# A nanobody against a nuclear transport factor 2 family protein

The surface covered by this nanobody comprised a stretch of helix, several strands and a short loop, with hydrophobic and polar side chains intermixed. It belonged to the target, a nuclear transport factor 2 family protein from the Terrabacteria group. All structures and binding outcomes here were predicted by computation, and none was measured experimentally.

Target sequence: MTPKELFDRQMEYLQAKAVDPLIDNNYNEDAELISLVGDPFVVKGSAALKTHFRNYLAQTGDFQEIVLTKVVETEDTFAVEAQVTLNQNGQIIQIGVYDAFHLQNGKIARHFTGIK

Starting nanobody: DVQLQESGGGSVQAGGSLTLSCTASGLIYQLHDMGWYRQAPGKERELIATITGGGRTKYKDSVQGRFIITRDNTGDNTKSTVTLQMNRLKPEDTAVYYCNTENVMFGIETWGQGTRVTVSS

Backbone model:
Amino acid sequence: MTPKELFDRQMEYLQAKAVDPLIDNNYNEDAELISLVGDPFVVKGSAALKTHFRNYLAQTGDFQEIVLTKVVETEDTFAVEAQVTLNQNGQIIQIGVYDAFHLQNGKIARHFTGIK
Amino acid sequence: DVQLQESGGGSVQAGGSLTLSCTASGLIYQLHDMGWYRQAPGKERELIATITGGGRTKYKDSVQGRFIITRDNTGDNTKSTVTLQMNRLKPEDTAVYYCNTENVMFGIETWGQGTRVTVSS
């Protein structure tokens, strides 16, 4: 699976809030999420990633629009700058995000995330 | 959704101490800043102390050195308890005190219902 194809599937899972297939299909069992939002932290492993994404997606509200403003793809990396529009109980929230996915064996081994 | 439960408060004479507590659930503690605001009668609500998920604190000048905010992230990543130790209380500290969380990614806040603190002369 190319990094682009994995990223497209990632977006489908996130918009559907499908946490179990998101982690099981897109992330290696020992994958790491490295976050630079707020105080930096690391989430490691499938179980911890599922807990993290359940809590994260419970707080996003509905994904109204995702616009990729910058894209870099290599054989094992997909990185984006994106503008995300969320609808949280009628409140429209727009945020700029940076996400980079480093693949090993066709799945995410490291996921870096931040906000503009 | 984040849920807050506040406790503590009450009446004390000037120079006394009180402890406020706030338990948040349904959060990702690393992504949520927590803090205390207060609102005195006829005044706007003001931020008095904050603490990040990593434990960094900031204080309003008027409480610096008298108030201590601490945070305990218990159980798993989904719960935090924040404590405000208020020492050497003054009548001007009389207010309703509100616990607050902010998701630092989305800027969304959750507010407690408020806890009254009365400091008599």

Residues are numbered sequentially along each chain, without an antibody numbering scheme. At the outset, the binder's CDR1 reached from the target's helix to Val37 and Phe41, CDR2 met loop residue Asp39, and CDR3 lay against both helix and strands. Each step mutated the template, meaning the best design so far, and was compared with it.

## Step 1: G54N

G54N in CDR2 left predicted affinity about the same. Gly54 had hydrogen-bonded to the target's Asp39 through its backbone, and asparagine also bonded to Asp39 while resting against it. The added contact brought no evident benefit, and the template was kept.

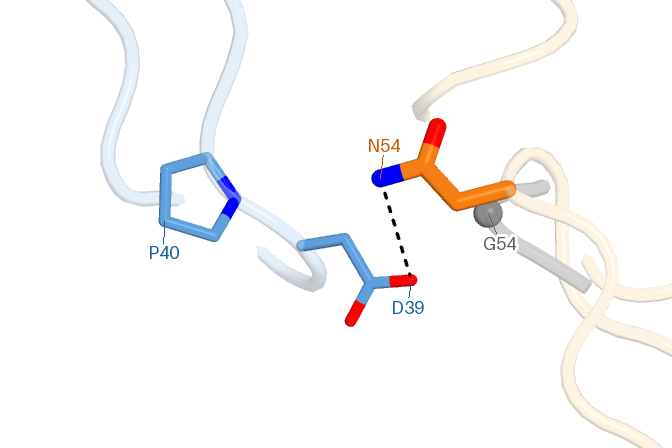
G54N near the target's Asp39 and Pro40, with the old side chain in gray, the new one in orange and target residues in blue. Here and below, any dashes link polar atoms that lie close in one sampled model; the text follows the consensus of the predictions, so the two can differ.

## Step 2: G55Y

G55Y, next along CDR2, made no appreciable difference to predicted binding and was not adopted. Neither glycine nor tyrosine kept up any contact with the target, so the ring apparently had no partner.

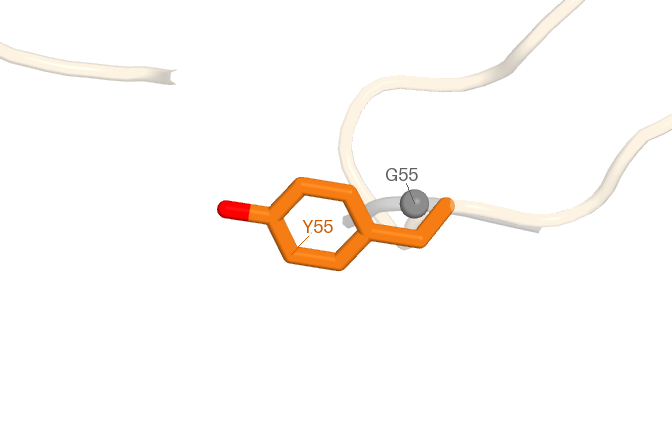
G55Y, with no target residue close enough to be drawn.

## Step 3: V104A

V104A in CDR3 brought a predicted loss. Val104 had only grazed the target's Val37, Gly38 and Ile115, and the alanine variant could not be placed reliably. Such light contacts hardly explained the result; valine may have helped to shape the loop.

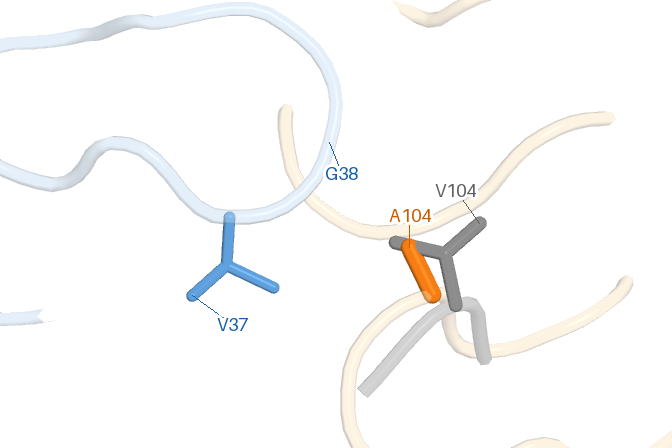
V104A beside the target's Val37 and Gly38.

## Step 4: L31G

With L31G in CDR1, predicted affinity decreased. Leu31 had rested on the target's Val37 and Phe41, whereas the glycine variant had no dependable model of the complex. Removing the side chain probably uncovered this hydrophobic patch and loosened the loop.

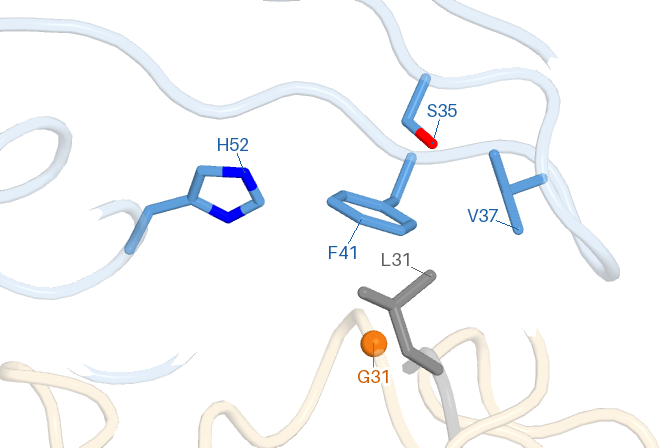
L31G near the target's Val37, Phe41 and His52.

## Step 5: G26E and G53H

G26E in CDR1 and G53H in CDR2 were together predicted to weaken binding. The Gly26 backbone had bonded to the target's Gln59, and Gly53 had brushed Asp39. The variant's placement was uncertain, and either new side chain might have crowded its loop.

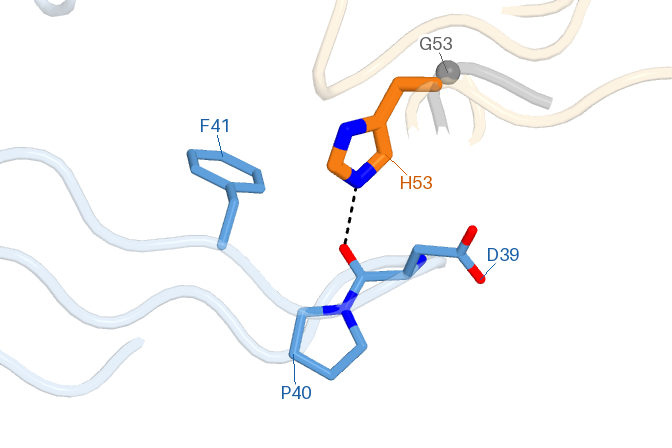
G53H near the target's Asp39, Pro40 and Phe41.

## Step 6: F106D

F106D in CDR3 produced a large predicted loss. Phe106 had nestled among the target's helical Tyr56, Gln59 and Thr60 and strand residues Leu86 and Ile95. No reliable complex emerged with aspartate, which was presumably too small and too costly to desolvate in this largely nonpolar site.

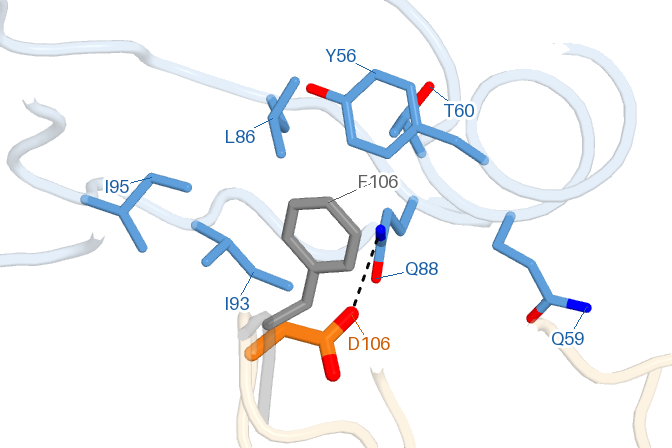
F106D among the target's Tyr56, Gln59, Thr60, Leu86 and Ile95.

## Step 7: F106H

F106H was also predicted to bind worse, though less severely. Histidine hydrogen-bonded to the backbone of the target's Gln59 and touched Ile93, but gave up phenylalanine's broad packing between helix and strands. The polar bond seemed a poor exchange for that burial.

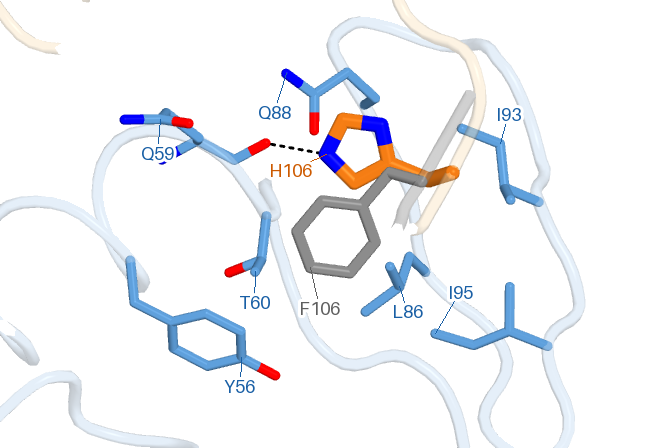
F106H among the target's Tyr56, Gln59, Leu86, Ile93 and Ile95.

## Step 8: I28L and H32Y

Predicted affinity was lower with I28L and H32Y, both in CDR1. Ile28 had lain against the target's His52, Asn55 and Tyr56, and His32 had bonded to Gln59. The variant's orientation was unresolved. Altered branching or the longer ring could have spoiled the fit to the helix, but their effects were not separated.

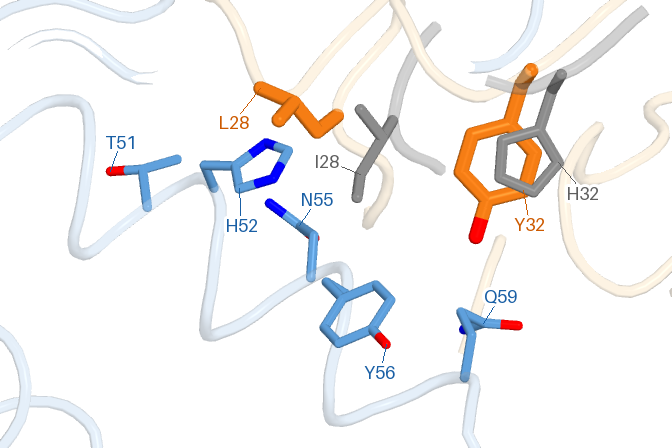
I28L and H32Y near the target's His52, Asn55, Tyr56 and Gln59.

## Step 9: L31V and G54F

Pairing L31V with G54F gave a predicted loss. Leu31 had covered the target's Val37 and Phe41, and Gly54 had bonded to Asp39; the new contacts could not be modelled with confidence. Valine may have fallen short of the patch, or phenylalanine may have sat badly beside the carboxylate.

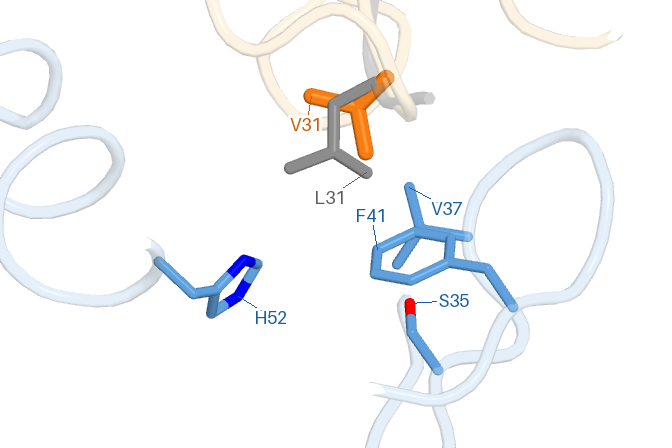
L31V near the target's Val37, Phe41 and His52.

## Step 10: T52S and F106Q

Predicted affinity decreased sharply with T52S in CDR2 and F106Q in CDR3. The binder's Thr52 had bonded to the target's Asp39, while Phe106 had bridged helix and strands. No trustworthy arrangement emerged. Serine retained a hydroxyl, so losing the ring was the likelier cause, although neither mutation was tested alone.

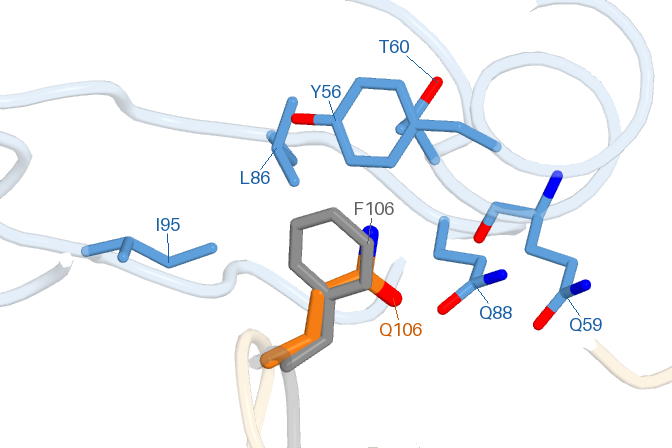
F106Q among the target's Tyr56, Gln59, Thr60, Leu86 and Ile95.

## Step 11: N103K

N103K in CDR3 was predicted to weaken binding greatly. Asn103 had hydrogen-bonded to the target's Gln59, and the lysine variant could not be positioned with any certainty. A long, charged side chain probably could not reproduce the geometry of the short amide.

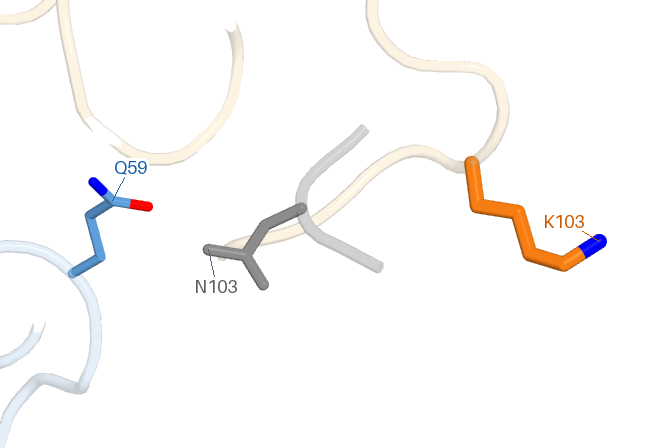
N103K near the target's Gln59, with the variant laid onto the earlier design's pose.

## Step 12: Q30F and G53T

Q30F in CDR1, combined with G53T, led to a large predicted loss. Gln30 had leaned on the target's Phe41, and Gly53 had lain at the edge of Asp39. An aromatic partner for Phe41 was chemically plausible, but the complex was poorly defined and either mutation could have been responsible.

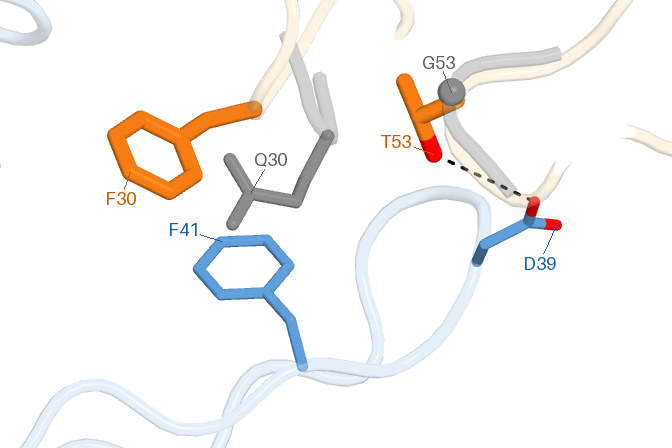
Q30F and G53T beside the target's Asp39 and Phe41.

## Step 13: L31I and M105E

L31I with M105E in CDR3 yielded a predicted gain, and the pair entered the template. Ile31 covered the target's Val37 and Phe41 as leucine had. Glu105 kept methionine's contacts with Val37, Tyr56 and Ile115, reached Ile95 as well, and hydrogen-bonded to Tyr56.

Glutamate could plausibly lay its methylenes along the hydrophobic surface while its carboxylate accepted a bond from the tyrosine hydroxyl. That was an attractive explanation, but isoleucine may also have contributed.

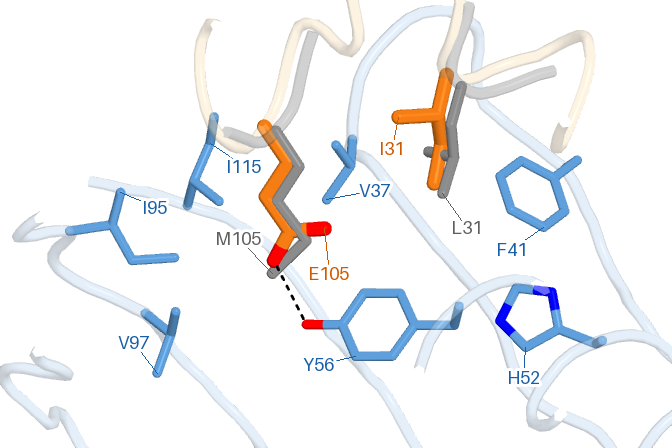
M105E and L31I near the target's Val37, Phe41, Tyr56, Ile95 and Ile115.

## Step 14: G53L

With G53L, predicted affinity was far lower. In the updated template, the Gly53 backbone had bonded to the target's Asp39; leucine left the binding mode uncertain. This single mutation suggested that the turn needed glycine's small size or backbone freedom, consistent with the paired losses involving histidine and threonine.

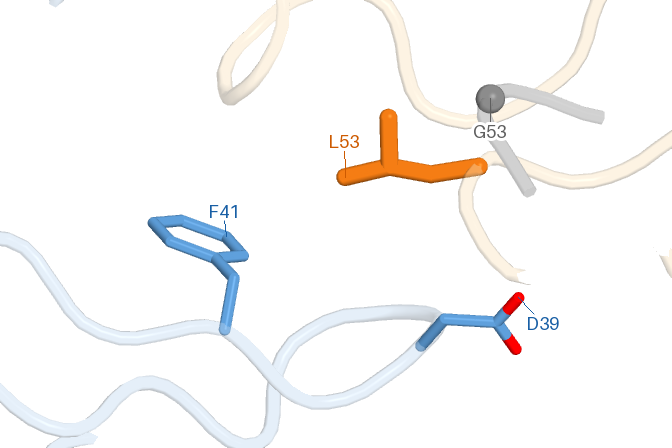
G53L beside the target's Asp39 and Phe41.

## Step 15: L27F

L27F in CDR1 was predicted to strengthen binding and was carried forward. Leu27 had merely skimmed the target's Asn55 and Gln59, whereas Phe27 bonded to Asn55 through its backbone. The ring may therefore have acted indirectly, settling the loop against the helix.

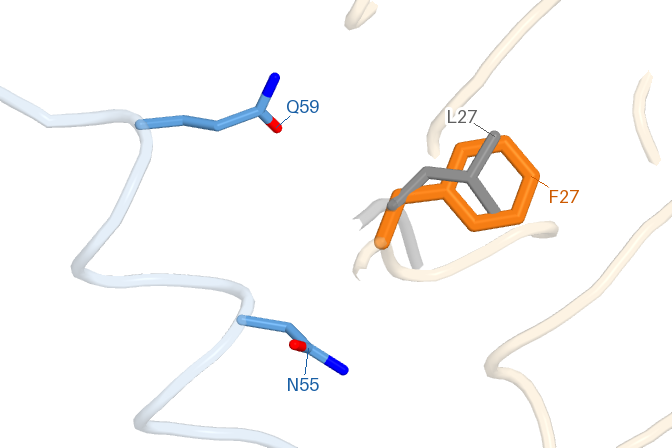
L27F beside the target's Asn55 and Gln59.

## Step 16: G53E and F106L

The combination of G53E and F106L was predicted to bind much worse. Gly53 had bonded to the target's Asp39, and Phe106 had filled its site, now also touching Ile93. No credible complex was obtained. Glutamate may have strained the turn or repelled Asp39, and leucine may have underfilled the site; their shares remained unknown.

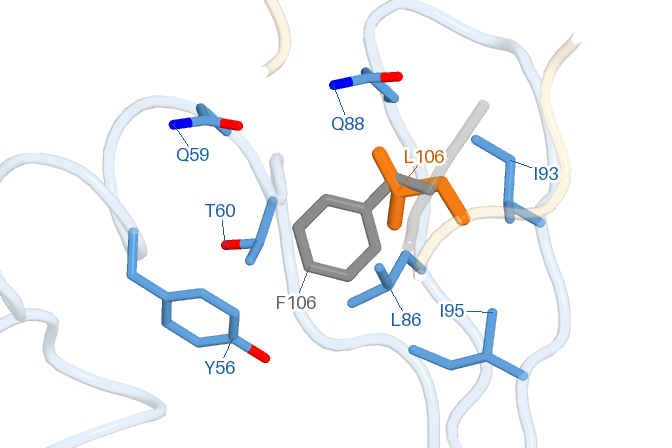
F106L among the target's Tyr56, Gln59, Leu86, Ile93 and Ile95.

## Step 17: V104H

V104H caused a steep decrease in predicted affinity. Val104 had made only glancing contact with the target's Gly38 and Ile115, and the histidine variant could not be placed securely. With alanine also disfavored, the position seemed to need valine's particular size and shape.

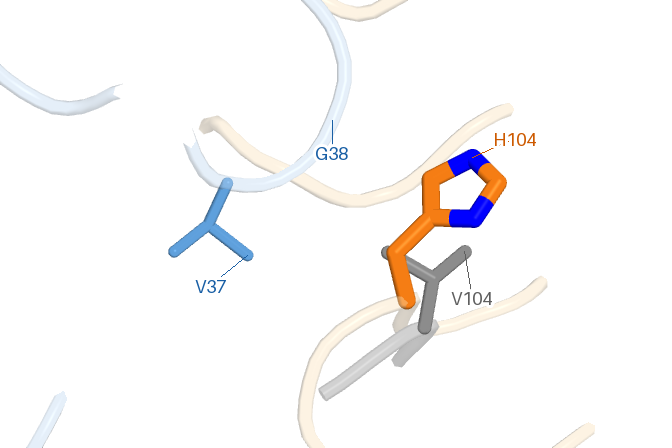
V104H beside the target's Val37 and Gly38.

## Step 18: G26D

Predicted affinity increased with G26D, which joined the template. By then Gly26 only brushed the target's Asn55, and aspartate did the same, so the contacts did not explain the gain. The earlier loss with glutamate here had been confounded by G53H.

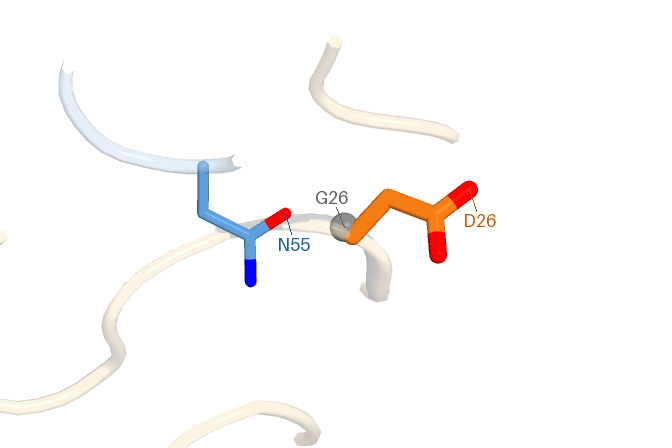
G26D near the target's Asn55.

## Step 19: I28D

I28D resulted in a large predicted loss and was discarded. Ile28 had fitted against the target's Phe41, His52, Asn55 and Tyr56, while aspartate offered only a hydrogen bond to His52. Elsewhere, the binder's Thr52 gained a bond to Asp39 and Val104 settled on Val37, but Gln30 lost its backbone bond and packing with Asp39. Placing a charge in this aromatic patch apparently shifted the wider interface.

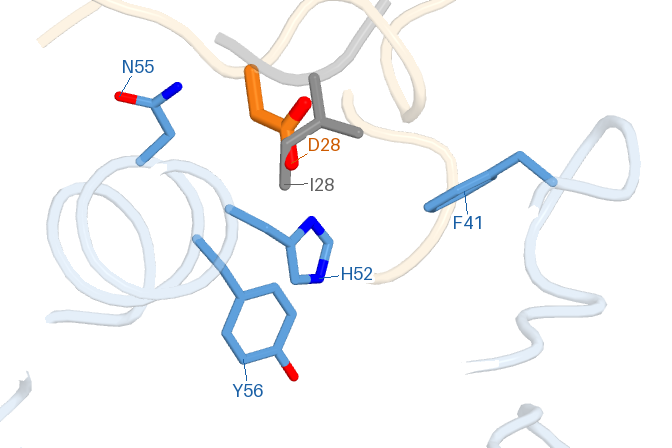
I28D among the target's Phe41, His52, Asn55 and Tyr56.

## The final design

The best design was the template from step 18, carrying G26D, L27F, L31I and M105E. It was predicted to bind far better than the starting nanobody, with a confidently modelled interface.

Final nanobody: DVQLQESGGGSVQAGGSLTLSCTASDFIYQIHDMGWYRQAPGKERELIATITGGGRTKYKDSVQGRFIITRDNTGDNTKSTVTLQMNRLKPEDTAVYYCNTENVEFGIETWGQGTRVTVSS

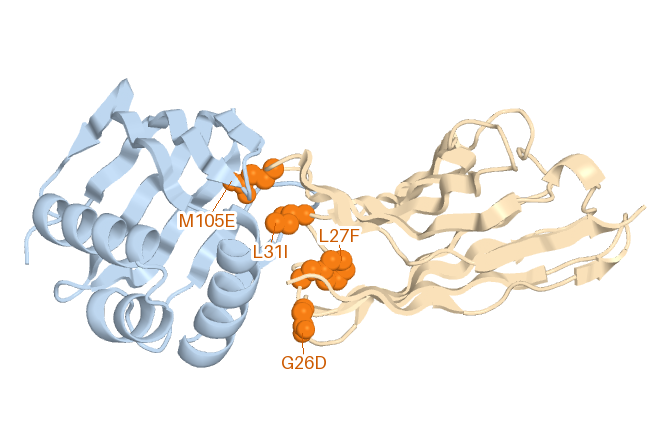
The whole final complex, with the target in pale blue, the binder in pale orange and side chains that differ from the start as orange spheres.

## What this target wants from a binder

The predictions favored hydrophobic anchors from CDR1 and CDR3. The binder's Phe106 occupied the site between the target's helix and Leu86, Ile93 and Ile95, with Ile108 alongside on Gln88 and Ile93. Ile28 met the aromatic patch around Phe41, His52 and Tyr56, while leucine or isoleucine at binder position 31 covered Val37 and Phe41.

Around these anchors, the favored design placed polar groups with specific partners: the binder's Asn103 and His32 bonded to the target's Gln59, Glu105 to Tyr56, and the backbones of Phe27 and Gln30 to Asn55 and Asp39, respectively. Glu105 was supported only together with Ile31, and Asp26 was favored for reasons that remained unclear.

The predictions argued against small polar or charged replacements at binder positions 28 and 106, even when they formed a hydrogen bond, and against lysine at 103 or glycine at 31. They also favored leaving Gly53 and Val104 alone, despite the modest contacts those residues made.